# Antibody variants against an Enterobacterales leucine rich repeat protein

The target was the leucine rich repeat variant from Enterobacterales.

Target sequence: MIHTIEEFVRLRNSNIPAEYMRAGVDEAPLLIWKELIEKKPDMRVWVARNKTIPKEIIVALSKDDNPIVRDAIAAKYPLDMDIYLSLSKDPDEGIRARLTYNKGLPISILKEMSESDPSDFVKSQAIDRYQQRIT

Starting antibody Fv, numbered sequentially along each chain: VH: EVQLVQSGAEVKKPGESLKISCKGSGYAFSSLFIGWVRQMPGKGLEWMGYIKIKKGETRYSEKFKVQVTISADKSISTAYLQWSSLKASDTAMYYCARIDFRYGSPRLLAVWGQGTLVTVSS VL: DIVMTQTPLSLSVTPGQPASISCRSSQSVEDRYGINLLHWYLQKPGQSPQLLIYEADNQYSGVPDRFSGSGSGTDFTLKISRVEAEDVGVYYCMQSIQSVGTFGQGTKVEIK

Co-folded model of the target and the binder:
Amino acid sequence: MIHTIEEFVRLRNSNIPAEYMRAGVDEAPLLIWKELIEKKPDMRVWVARNKTIPKEIIVALSKDDNPIVRDAIAAKYPLDMDIYLSLSKDPDEGIRARLTYNKGLPISILKEMSESDPSDFVKSQAIDRYQQRIT
Amino acid sequence: EVQLVQSGAEVKKPGESLKISCKGSGYAFSSLFIGWVRQMPGKGLEWMGYIKIKKGETRYSEKFKVQVTISADKSISTAYLQWSSLKASDTAMYYCARIDFRYGSPRLLAVWGQGTLVTVSS
Amino acid sequence: DIVMTQTPLSLSVTPGQPASISCRSSQSVEDRYGINLLHWYLQKPGQSPQLLIYEADNQYSGVPDRFSGSGSGTDFTLKISRVEAEDVGVYYCMQSIQSVGTFGQGTKVEIK
């Protein structure tokens, strides 16, 4: 378990695989995640990649101004329906493209993306992903 | 349904030219990136390069940069791999693949054609 | 180019037993945002390669849960929790941190 924001930063910045892997899989108290997001904006993408972050943190980071942070959330599954809906309409086509690969993306949202996504690239991916799911 | 269908097997002699094709079915082919992968007999996979169909821009691995030409005709949803002068060492299976993700995302070879066997022998 | 080294190169497994394949890169395949641009493919006999795992640990759609990936930086592992007859083939890791990526040399998995 990670107990301080300094410990998280040290683990993430370590060149030792066992240590930077801990930053991705270790739990921390909710307060630590909140402090990281507030005080260490450069760590937000790494908080987003942690596999144990609670729902409240996922929701907060899904609305982050930095598309790289939102992209990290788009790679997670399962997500709540409202997060999937929001990310499917994200202004960044790279995030929407990643979302078409998300294992937990509801088929109804994938179908809508395949029919109406404003990006030809995202629409093409969504069509392929949708076809694979209905077979 | 998006599929990549490659041209048929080829038997050639050294020094001959060859152009093999990878035809995509489906909408928005011109927005895709198509990669080419070589597999020599009994050997592993080698990513040769890719083309961004819309603008015709190509990227090659250093190994294949002068050996092949990758091109496309977006009006007929087709990418090509081409040799001006084949060598016996060009004998291999050649796959095309659709590259998924953009914007710092990996260039994933997600959807693969069935392969084209090219045999070059005297 | 980044060299991808797989071990073992050949693996013979009793059905129902686990299998583990290692992939090591000559340079980090982690991008500046922490994404490990390392992917796993299976080529079954006589077939085109198929994507199994992307970005180190994400299962591709339709891939059975018995396949899992792990690792970061330069050291990666593909695990099959219980090998089945349909898992026979050659497994490749591939890096895409370069604009044109490179594959490992492959690991042939056979059933005893």
């Amino acid at each position: 378990m990670i107990h301080t924001i300094e410990e998280f930063v040290r683990l993430r910045n370590s060149n030792i695989p066992a240590e930077y892997m801990r930053a991705g899989v270790d739990e921390a108290p909710l307060l630590i995640w909140k402090e990281l997001i507030e005080k260490k904006p450069d760590m937000r993408v790494w908080v987003a990649r942690n596999k144990t972050i609670p729902k409240e943190i996922i929701v907060a980071l899904s609305k982050d101004d930095n598309p790289i942070v939102r992209d990290a959330i788009a790679a997670k599954y399962p997500l709540d329906m409202d997060i999937y809906l929001s990310l499917s309409k994200d202004p960044d086509e790279g995030i929407r493209a990643r979302l078409t690969y998300n294992k937990g993306l509801p088929i109804s949202i994938l179908k809508e993306m395949s029919e109406s996504d404003p990006s030809d690239f995202v629409k093409s991916q969504a069509i392929d992903r949708y076809q694979q799911r209905i077979t | 349904e998006v599929q990549l269908v490659q041209s048929g097997a080829e038997v050639k002699k050294p020094g001959e030219s060859l152009k093999i094709s990878c035809k995509g079915s489906g909408y928005a082919f011109s927005s895709l990136f198509i990669g080419w992968v070589r597999q020599m007999p009994g050997k592993g996979l080698e990513w040769m390069g890719y083309i961004k169909i819309k603008k015709g821009e190509t990227r090659y691995s250093e190994k294949f940069k002068v050996q092949v030409t990758i091109s496309a005709d977006k009006s007929i949803s087709t990418a090509y791999l081409q040799w001006s002068s084949l060598k016996a060492s060009d004998t291999a299976m050649y796959y095309c693949a659709r590259i998924d993700f953009r914007y710092g995302s990996p260039r994933l070879l997600a959807v693969w054609g069935q392969g084209t066997l090219v045999t070059v022998s005297s | 180019d980044i060299v991808m080294t797989q071990t073992p190169l050949s693996l013979s497994v009793t059905p129902g037993q686990p299998a583990s394949i290692s992939c090591r890169s000559s340079q980090s395949v982690e991008d500046r945002y922490g994404i490990n641009l390392l992917h796993w493919y299976l080529q079954k006999p006589g077939q085109s390669p198929q994507l199994l795992i992307y970005e180190a640990d994400n299962q591709y759609s339709g891939v059975p849960d018995r396949f899992s990936g792990s690792g970061s930086g330069t050291d990666f592992t593909l695990k099959i929790s219980r090998v089945e007859a349909e898992d026979v083939g050659v497994y490749y890791c591939m890096q895409s941190i370069q604009s044109v990526g490179t594959f490992g040399q492959g690991t042939k998995v056979e059933i005893k």

All structures here were predicted, and every change in binding was computed from them rather than measured.

## The light-chain loops and CDR-H3

Round 1 combined heavy-chain S105R with light-chain Y33F and D57Y. Heavy-chain S105, in CDR-H3, had no consistent partner. Light-chain Y33, in CDR-L1, lay against target I68 and made a backbone hydrogen bond to target R49, while light-chain D57, in CDR-L2, formed a salt bridge with target K51. The variant scored far below the starting design and was dropped. Its placement on the target was uncertain, and no single mutation could be blamed.

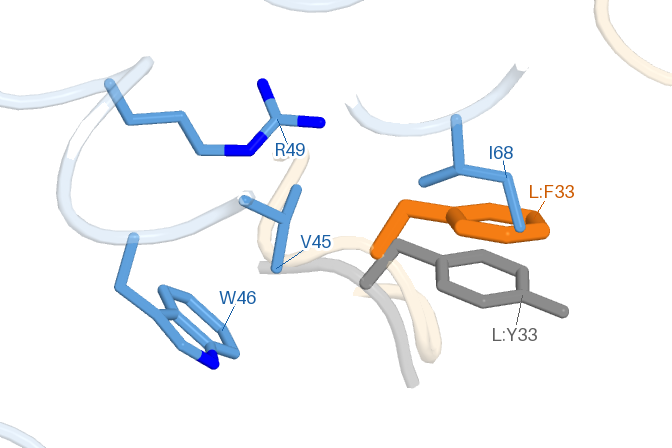
Light-chain Y33F laid onto the earlier pose, with the old side chain gray, the new one orange, and target W46, R49 and I68 blue. Throughout, dashed lines are the polar contacts of just the one model drawn; a bond that most other predictions lack is treated as absent in the text.

Round 2 tried heavy-chain D100L with light-chain Y33D and S61K. Heavy-chain D100, in CDR-H3, hydrogen-bonded to target Y101 and touched target Q125. Light-chain Y33 covered target I68, and light-chain S61, in CDR-L2, grazed target R129 and Q132. Predicted affinity fell sharply, so the starting design stayed. No reliable binding arrangement emerged to separate the effects of the three charge changes.

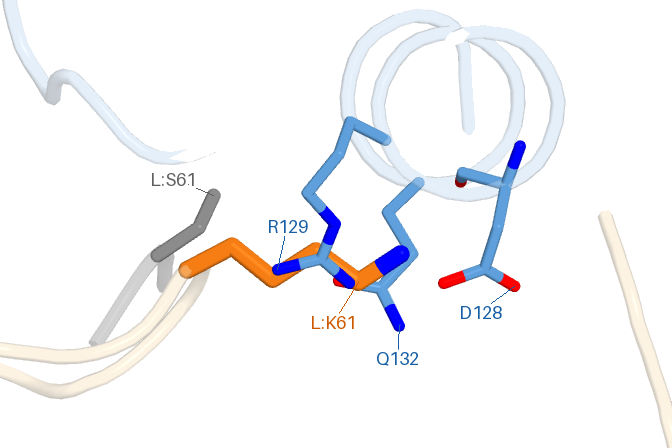
Light-chain S61K laid onto the earlier pose, near target D128, R129 and Q132.

Round 3 made light-chain E55H alone, replacing a CDR-L2 glutamate that formed a salt bridge with target R98. The mutation was predicted to be strongly deleterious and was not kept. The complex could not be modelled with confidence, but a rigid, mostly neutral histidine ring plausibly met the arginine less well than a flexible polar side chain.

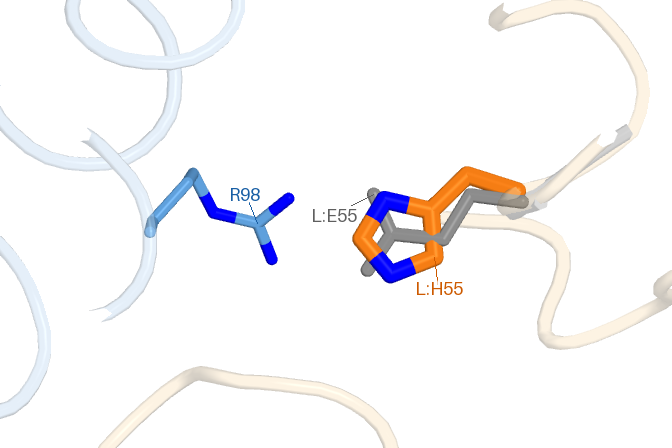
Light-chain E55H laid onto the earlier pose, beside target R98.

Round 4 joined light-chain E55Y, at the same salt bridge, to heavy-chain F101D and R102I in CDR-H3. Heavy-chain F101 rested on target A97 and made a backbone hydrogen bond to target Q125, whereas heavy-chain R102 had no stable contact. This combination underperformed the starting design in silico and was set aside. Without a dependable pose, the contacts offered no explanation.

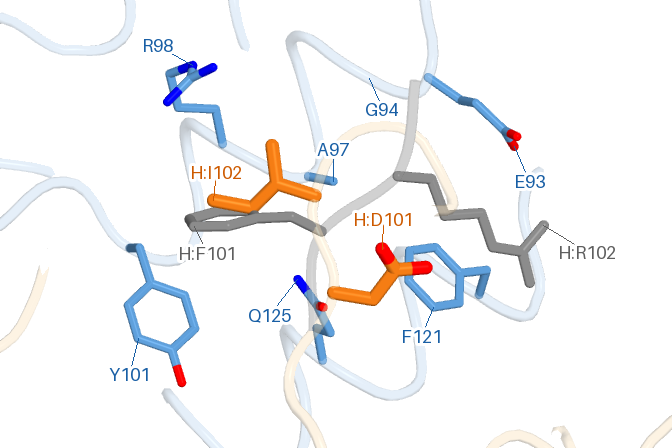
Heavy-chain F101D and R102I among target A97, R98, Y101, F121 and Q125.

## Around target R98 and Y101

Round 5 introduced light-chain I35Y in CDR-L1, where the isoleucine only just reached target R49, D71 and R98. Predicted affinity rose, and the variant became the best design so far. The tyrosine lay against both target arginines and hydrogen-bonded to target D71. Its broad ring probably filled space that isoleucine had left open, and aromatic faces generally pair well with the flat, charged ends of arginines.

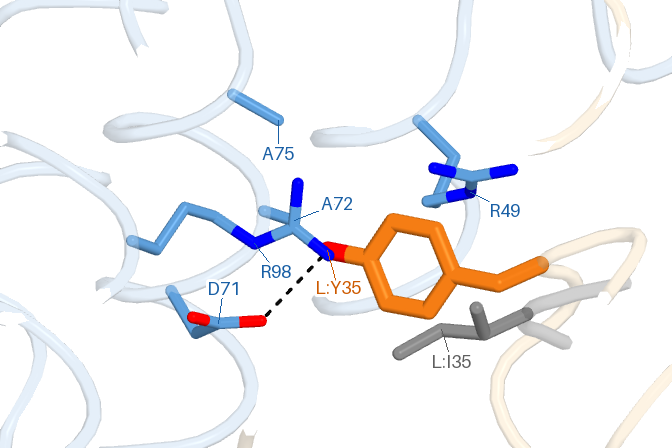
Light-chain I35Y with target R49, D71 and R98.

Round 6 tested light-chain Y54T on that background. This framework tyrosine leaned on target Y101 and hydrogen-bonded to its backbone. The result scored far below the best design so far, and tyrosine was retained. Although the new pose was unreliable, threonine was probably too short to supply either contact.

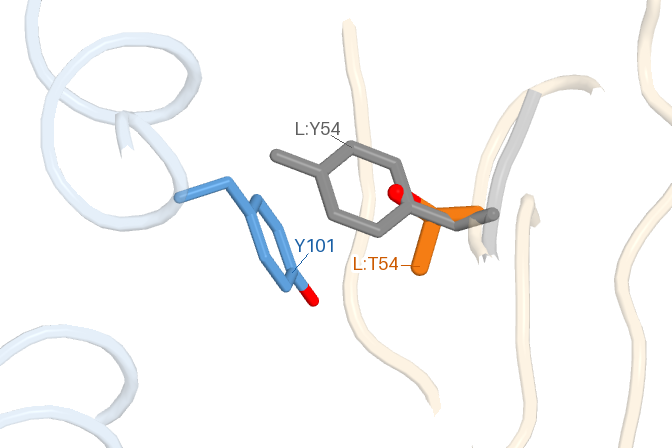
Light-chain Y54T next to target Y101.

Round 7 made heavy-chain R102F. In the best design so far, this arginine formed a salt bridge with target D71 but also sat near the positive charge of target R98. The mutation was predicted to be beneficial and was carried forward. Phenylalanine settled against target A97, R98 and Y101, and neighbouring heavy-chain Y103 gained contacts with target P67, D92 and G94. Broader packing and relief from charge repulsion apparently outweighed the lost salt bridge.

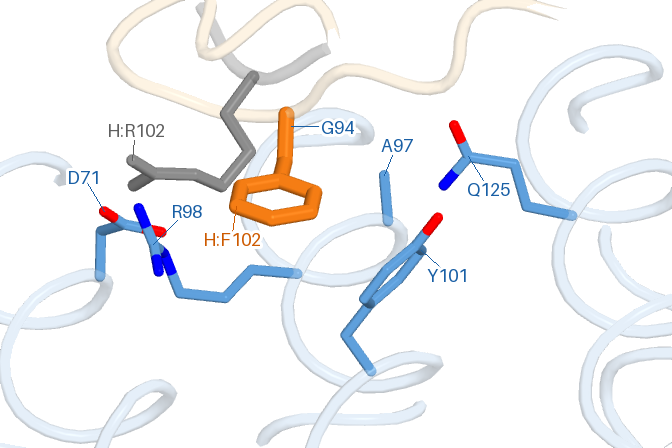
Heavy-chain R102F among target D71, A97, R98 and Y101.

Round 8 combined heavy-chain D100N with light-chain Y35F and Y60A. Heavy-chain D100 contacted target Y101 and Q125, close to the like charge of target D128. Light-chain Y35 hydrogen-bonded to target D71 beside the two arginines. Light-chain Y60, in CDR-L2, lay against target Y101 and R129 and hydrogen-bonded to the latter. Predicted affinity fell steeply, and all three mutations were discarded.

The asparagine preserved the aspartate's hydrogen bond and packing. The phenylalanine kept both arginine contacts and reached target A75 but lost the bonding to target D71, while the alanine made no lasting contact. Removing the light-chain Y60 ring was a plausible cause, though it was not tested alone.

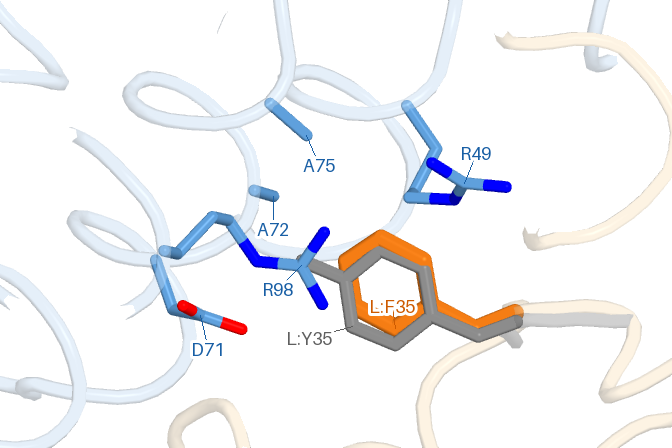
Light-chain Y35F with target R49, D71, A75 and R98.

Round 9 tried heavy-chain F102Y, adding a hydroxyl to the ring that touched target A97, R98 and Y101. It scored below the best design so far, so phenylalanine stayed. Tyrosine touched the same residues, and contacts even appeared between heavy-chain A28 and target D120 and between light-chain S61 and target Q132. These did not explain the decline, although partly burying a hydroxyl may have carried a cost.

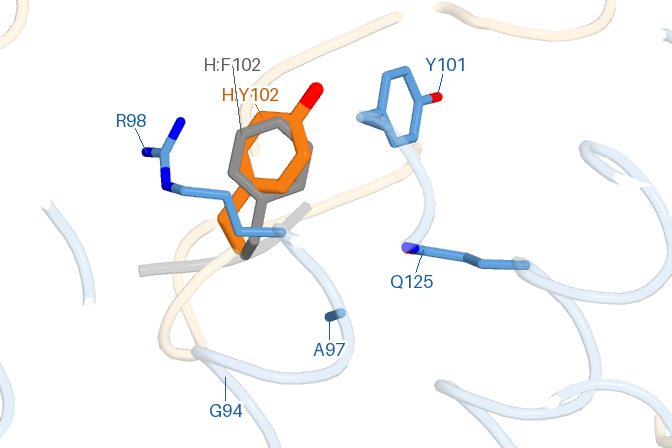
Heavy-chain F102Y beside target A97, R98 and Y101.

## The target F121 helix and the light-chain loops

Round 10 made heavy-chain F101G. The phenylalanine now rested on target F121, with its backbone hydrogen-bonded to target Q125. The mutation was predicted to be neutral and was not adopted in this round. Glycine kept the backbone bond, while the ring contact disappeared, as did one between heavy-chain V2 and target D128. The side chain therefore seemed to contribute little overall.

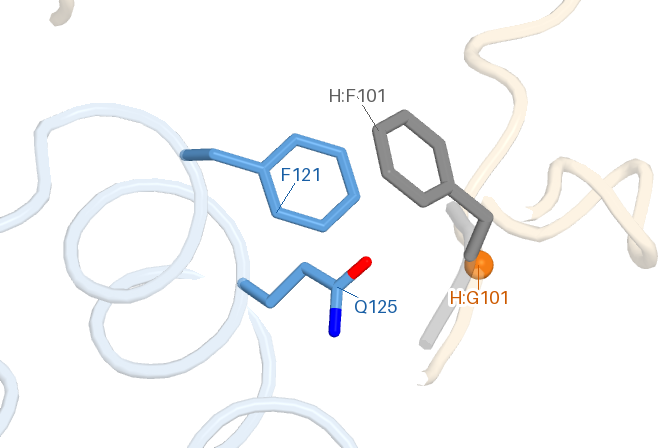
Heavy-chain F101G near target F121 and Q125.

Round 11 altered CDR-L2 with light-chain E55Q, Q59W and S61T. The glutamate paired with target R98, the glutamine hydrogen-bonded to target K103, and the serine skimmed target R129 and Q132. The variant scored about level with the best design so far, which stayed in place.

Light-chain Q55 held target R98 through a hydrogen bond, and light-chain W59 only brushed target Y77 and K103. Light-chain T61 and Y60 gained hydrogen bonds to target R129 and Q132, respectively, while light-chain D65 lost its salt bridge to target K103. Gains and losses may have cancelled, and in this combination an uncharged polar partner appeared adequate for target R98.

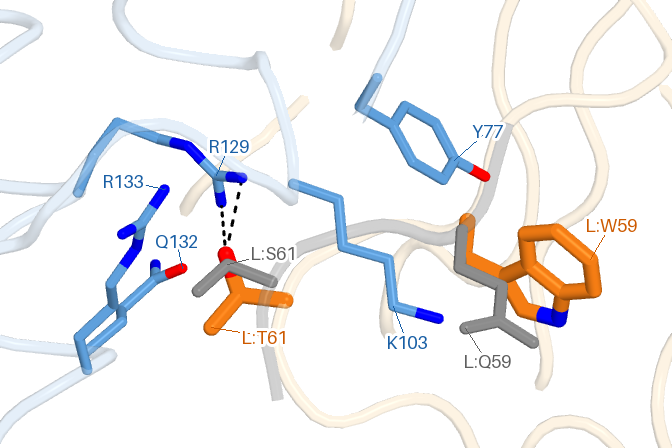
Light-chain S61T and Q59W with target Y77, K103, R129 and Q132.

Round 12 tested light-chain Y33I, replacing the ring that covered target I68. Predicted affinity hardly moved, and tyrosine was kept. Isoleucine touched the same residue, although heavy-chain Y103 lost its contact with target P67. Hydrophobic surface seemed sufficient here, with or without a ring.

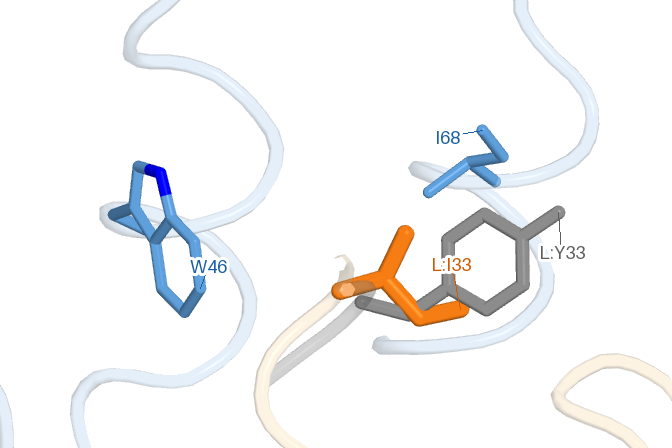
Light-chain Y33I beside target W46 and I68.

Round 13 brought together heavy-chain L32F and F101G and light-chain N58D. Heavy-chain L32, in CDR-H1, scarcely reached target S124, and heavy-chain F101 contacted target F121 and Q125. Light-chain N58, in CDR-L2, lay at the fringe of target A75 and Y77. The variant outperformed the best design so far in silico and replaced it.

Heavy-chain F32 fitted against target F121, S124 and Q125, the glycine kept its backbone bond, and light-chain D58 hydrogen-bonded to target Y77. Heavy-chain A28 gained contacts with target D120 and S124, heavy-chain S31 shifted from target D120 to F121, and heavy-chain R98 lost its packing against target D128 but moved clear of target R129. Glycine, neutral alone, may have made room for the new ring, but the gain could not be assigned to one mutation.

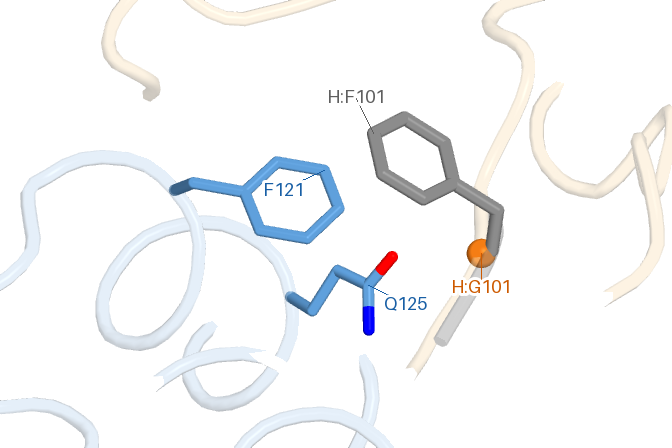
Heavy-chain F101G with target F121 and Q125.

## CDR-L1 and CDR-H1

Round 14 tried light-chain Y35W, where tyrosine lay against target R49 and R98 and hydrogen-bonded to target D71. The two designs performed alike in silico, so tyrosine remained. Tryptophan kept both arginine contacts and added target A75 but lacked the hydrogen bond. Either the extra surface compensated, or aromatic packing was what mainly mattered.

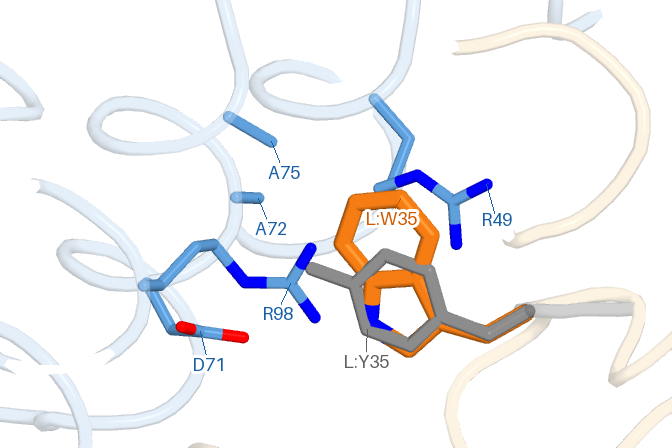
Light-chain Y35W among target R49, D71, A75 and R98.

Round 15 made heavy-chain A28S in CDR-H1. The alanine touched target D120 and formed a backbone hydrogen bond to target S124. Predicted affinity was essentially unchanged, and the mutation was not kept. Serine reproduced both contacts, suggesting that its hydroxyl added little.

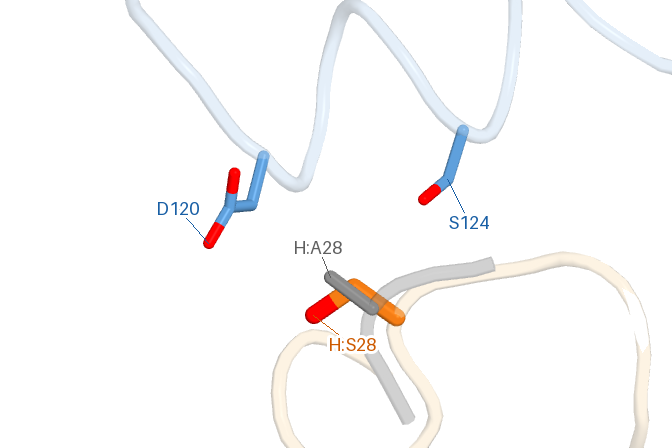
Heavy-chain A28S beside target D120 and S124.

## The whole interface

The best design overall carried heavy-chain L32F, F101G and R102F with light-chain I35Y and N58D. It scored far above the starting design, and its interface was predicted with confidence.

Final sequence: VH: EVQLVQSGAEVKKPGESLKISCKGSGYAFSSFFIGWVRQMPGKGLEWMGYIKIKKGETRYSEKFKVQVTISADKSISTAYLQWSSLKASDTAMYYCARIDGFYGSPRLLAVWGQGTLVTVSS VL: DIVMTQTPLSLSVTPGQPASISCRSSQSVEDRYGYNLLHWYLQKPGQSPQLLIYEADDQYSGVPDRFSGSGSGTDFTLKISRVEAEDVGVYYCMQSIQSVGTFGQGTKVEIK

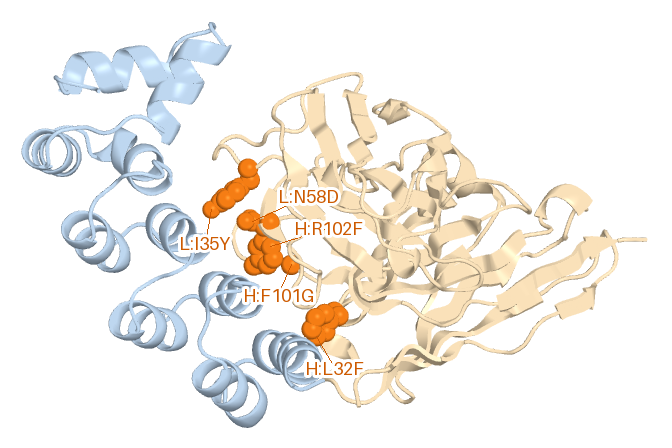
The final complex, with the target pale blue, the binder pale orange, and side chains that differ from the start as orange spheres.

The predictions favored aromatic packing around target R49, R98 and Y101: tyrosine or tryptophan at light-chain 35, phenylalanine at heavy-chain 102, and tyrosine at light-chain 54 and probably 60. Target R98 was also best served by a flexible polar partner at light-chain 55, either glutamate or, in one combination, glutamine. Heavy-chain F32 and G101 along the target F121 helix and light-chain D58 near target Y77 were favored as a set. Heavy-chain R98 paired with target D128 and heavy-chain Y103 contacted the patch around target G94, although neither was varied.

Light-chain 33 tolerated isoleucine, and heavy-chain 28 accepted either of two small residues. The predictions argued against histidine at light-chain 55, shortening light-chain Y54 to threonine, and placing a positive charge or a ring hydroxyl at heavy-chain 102.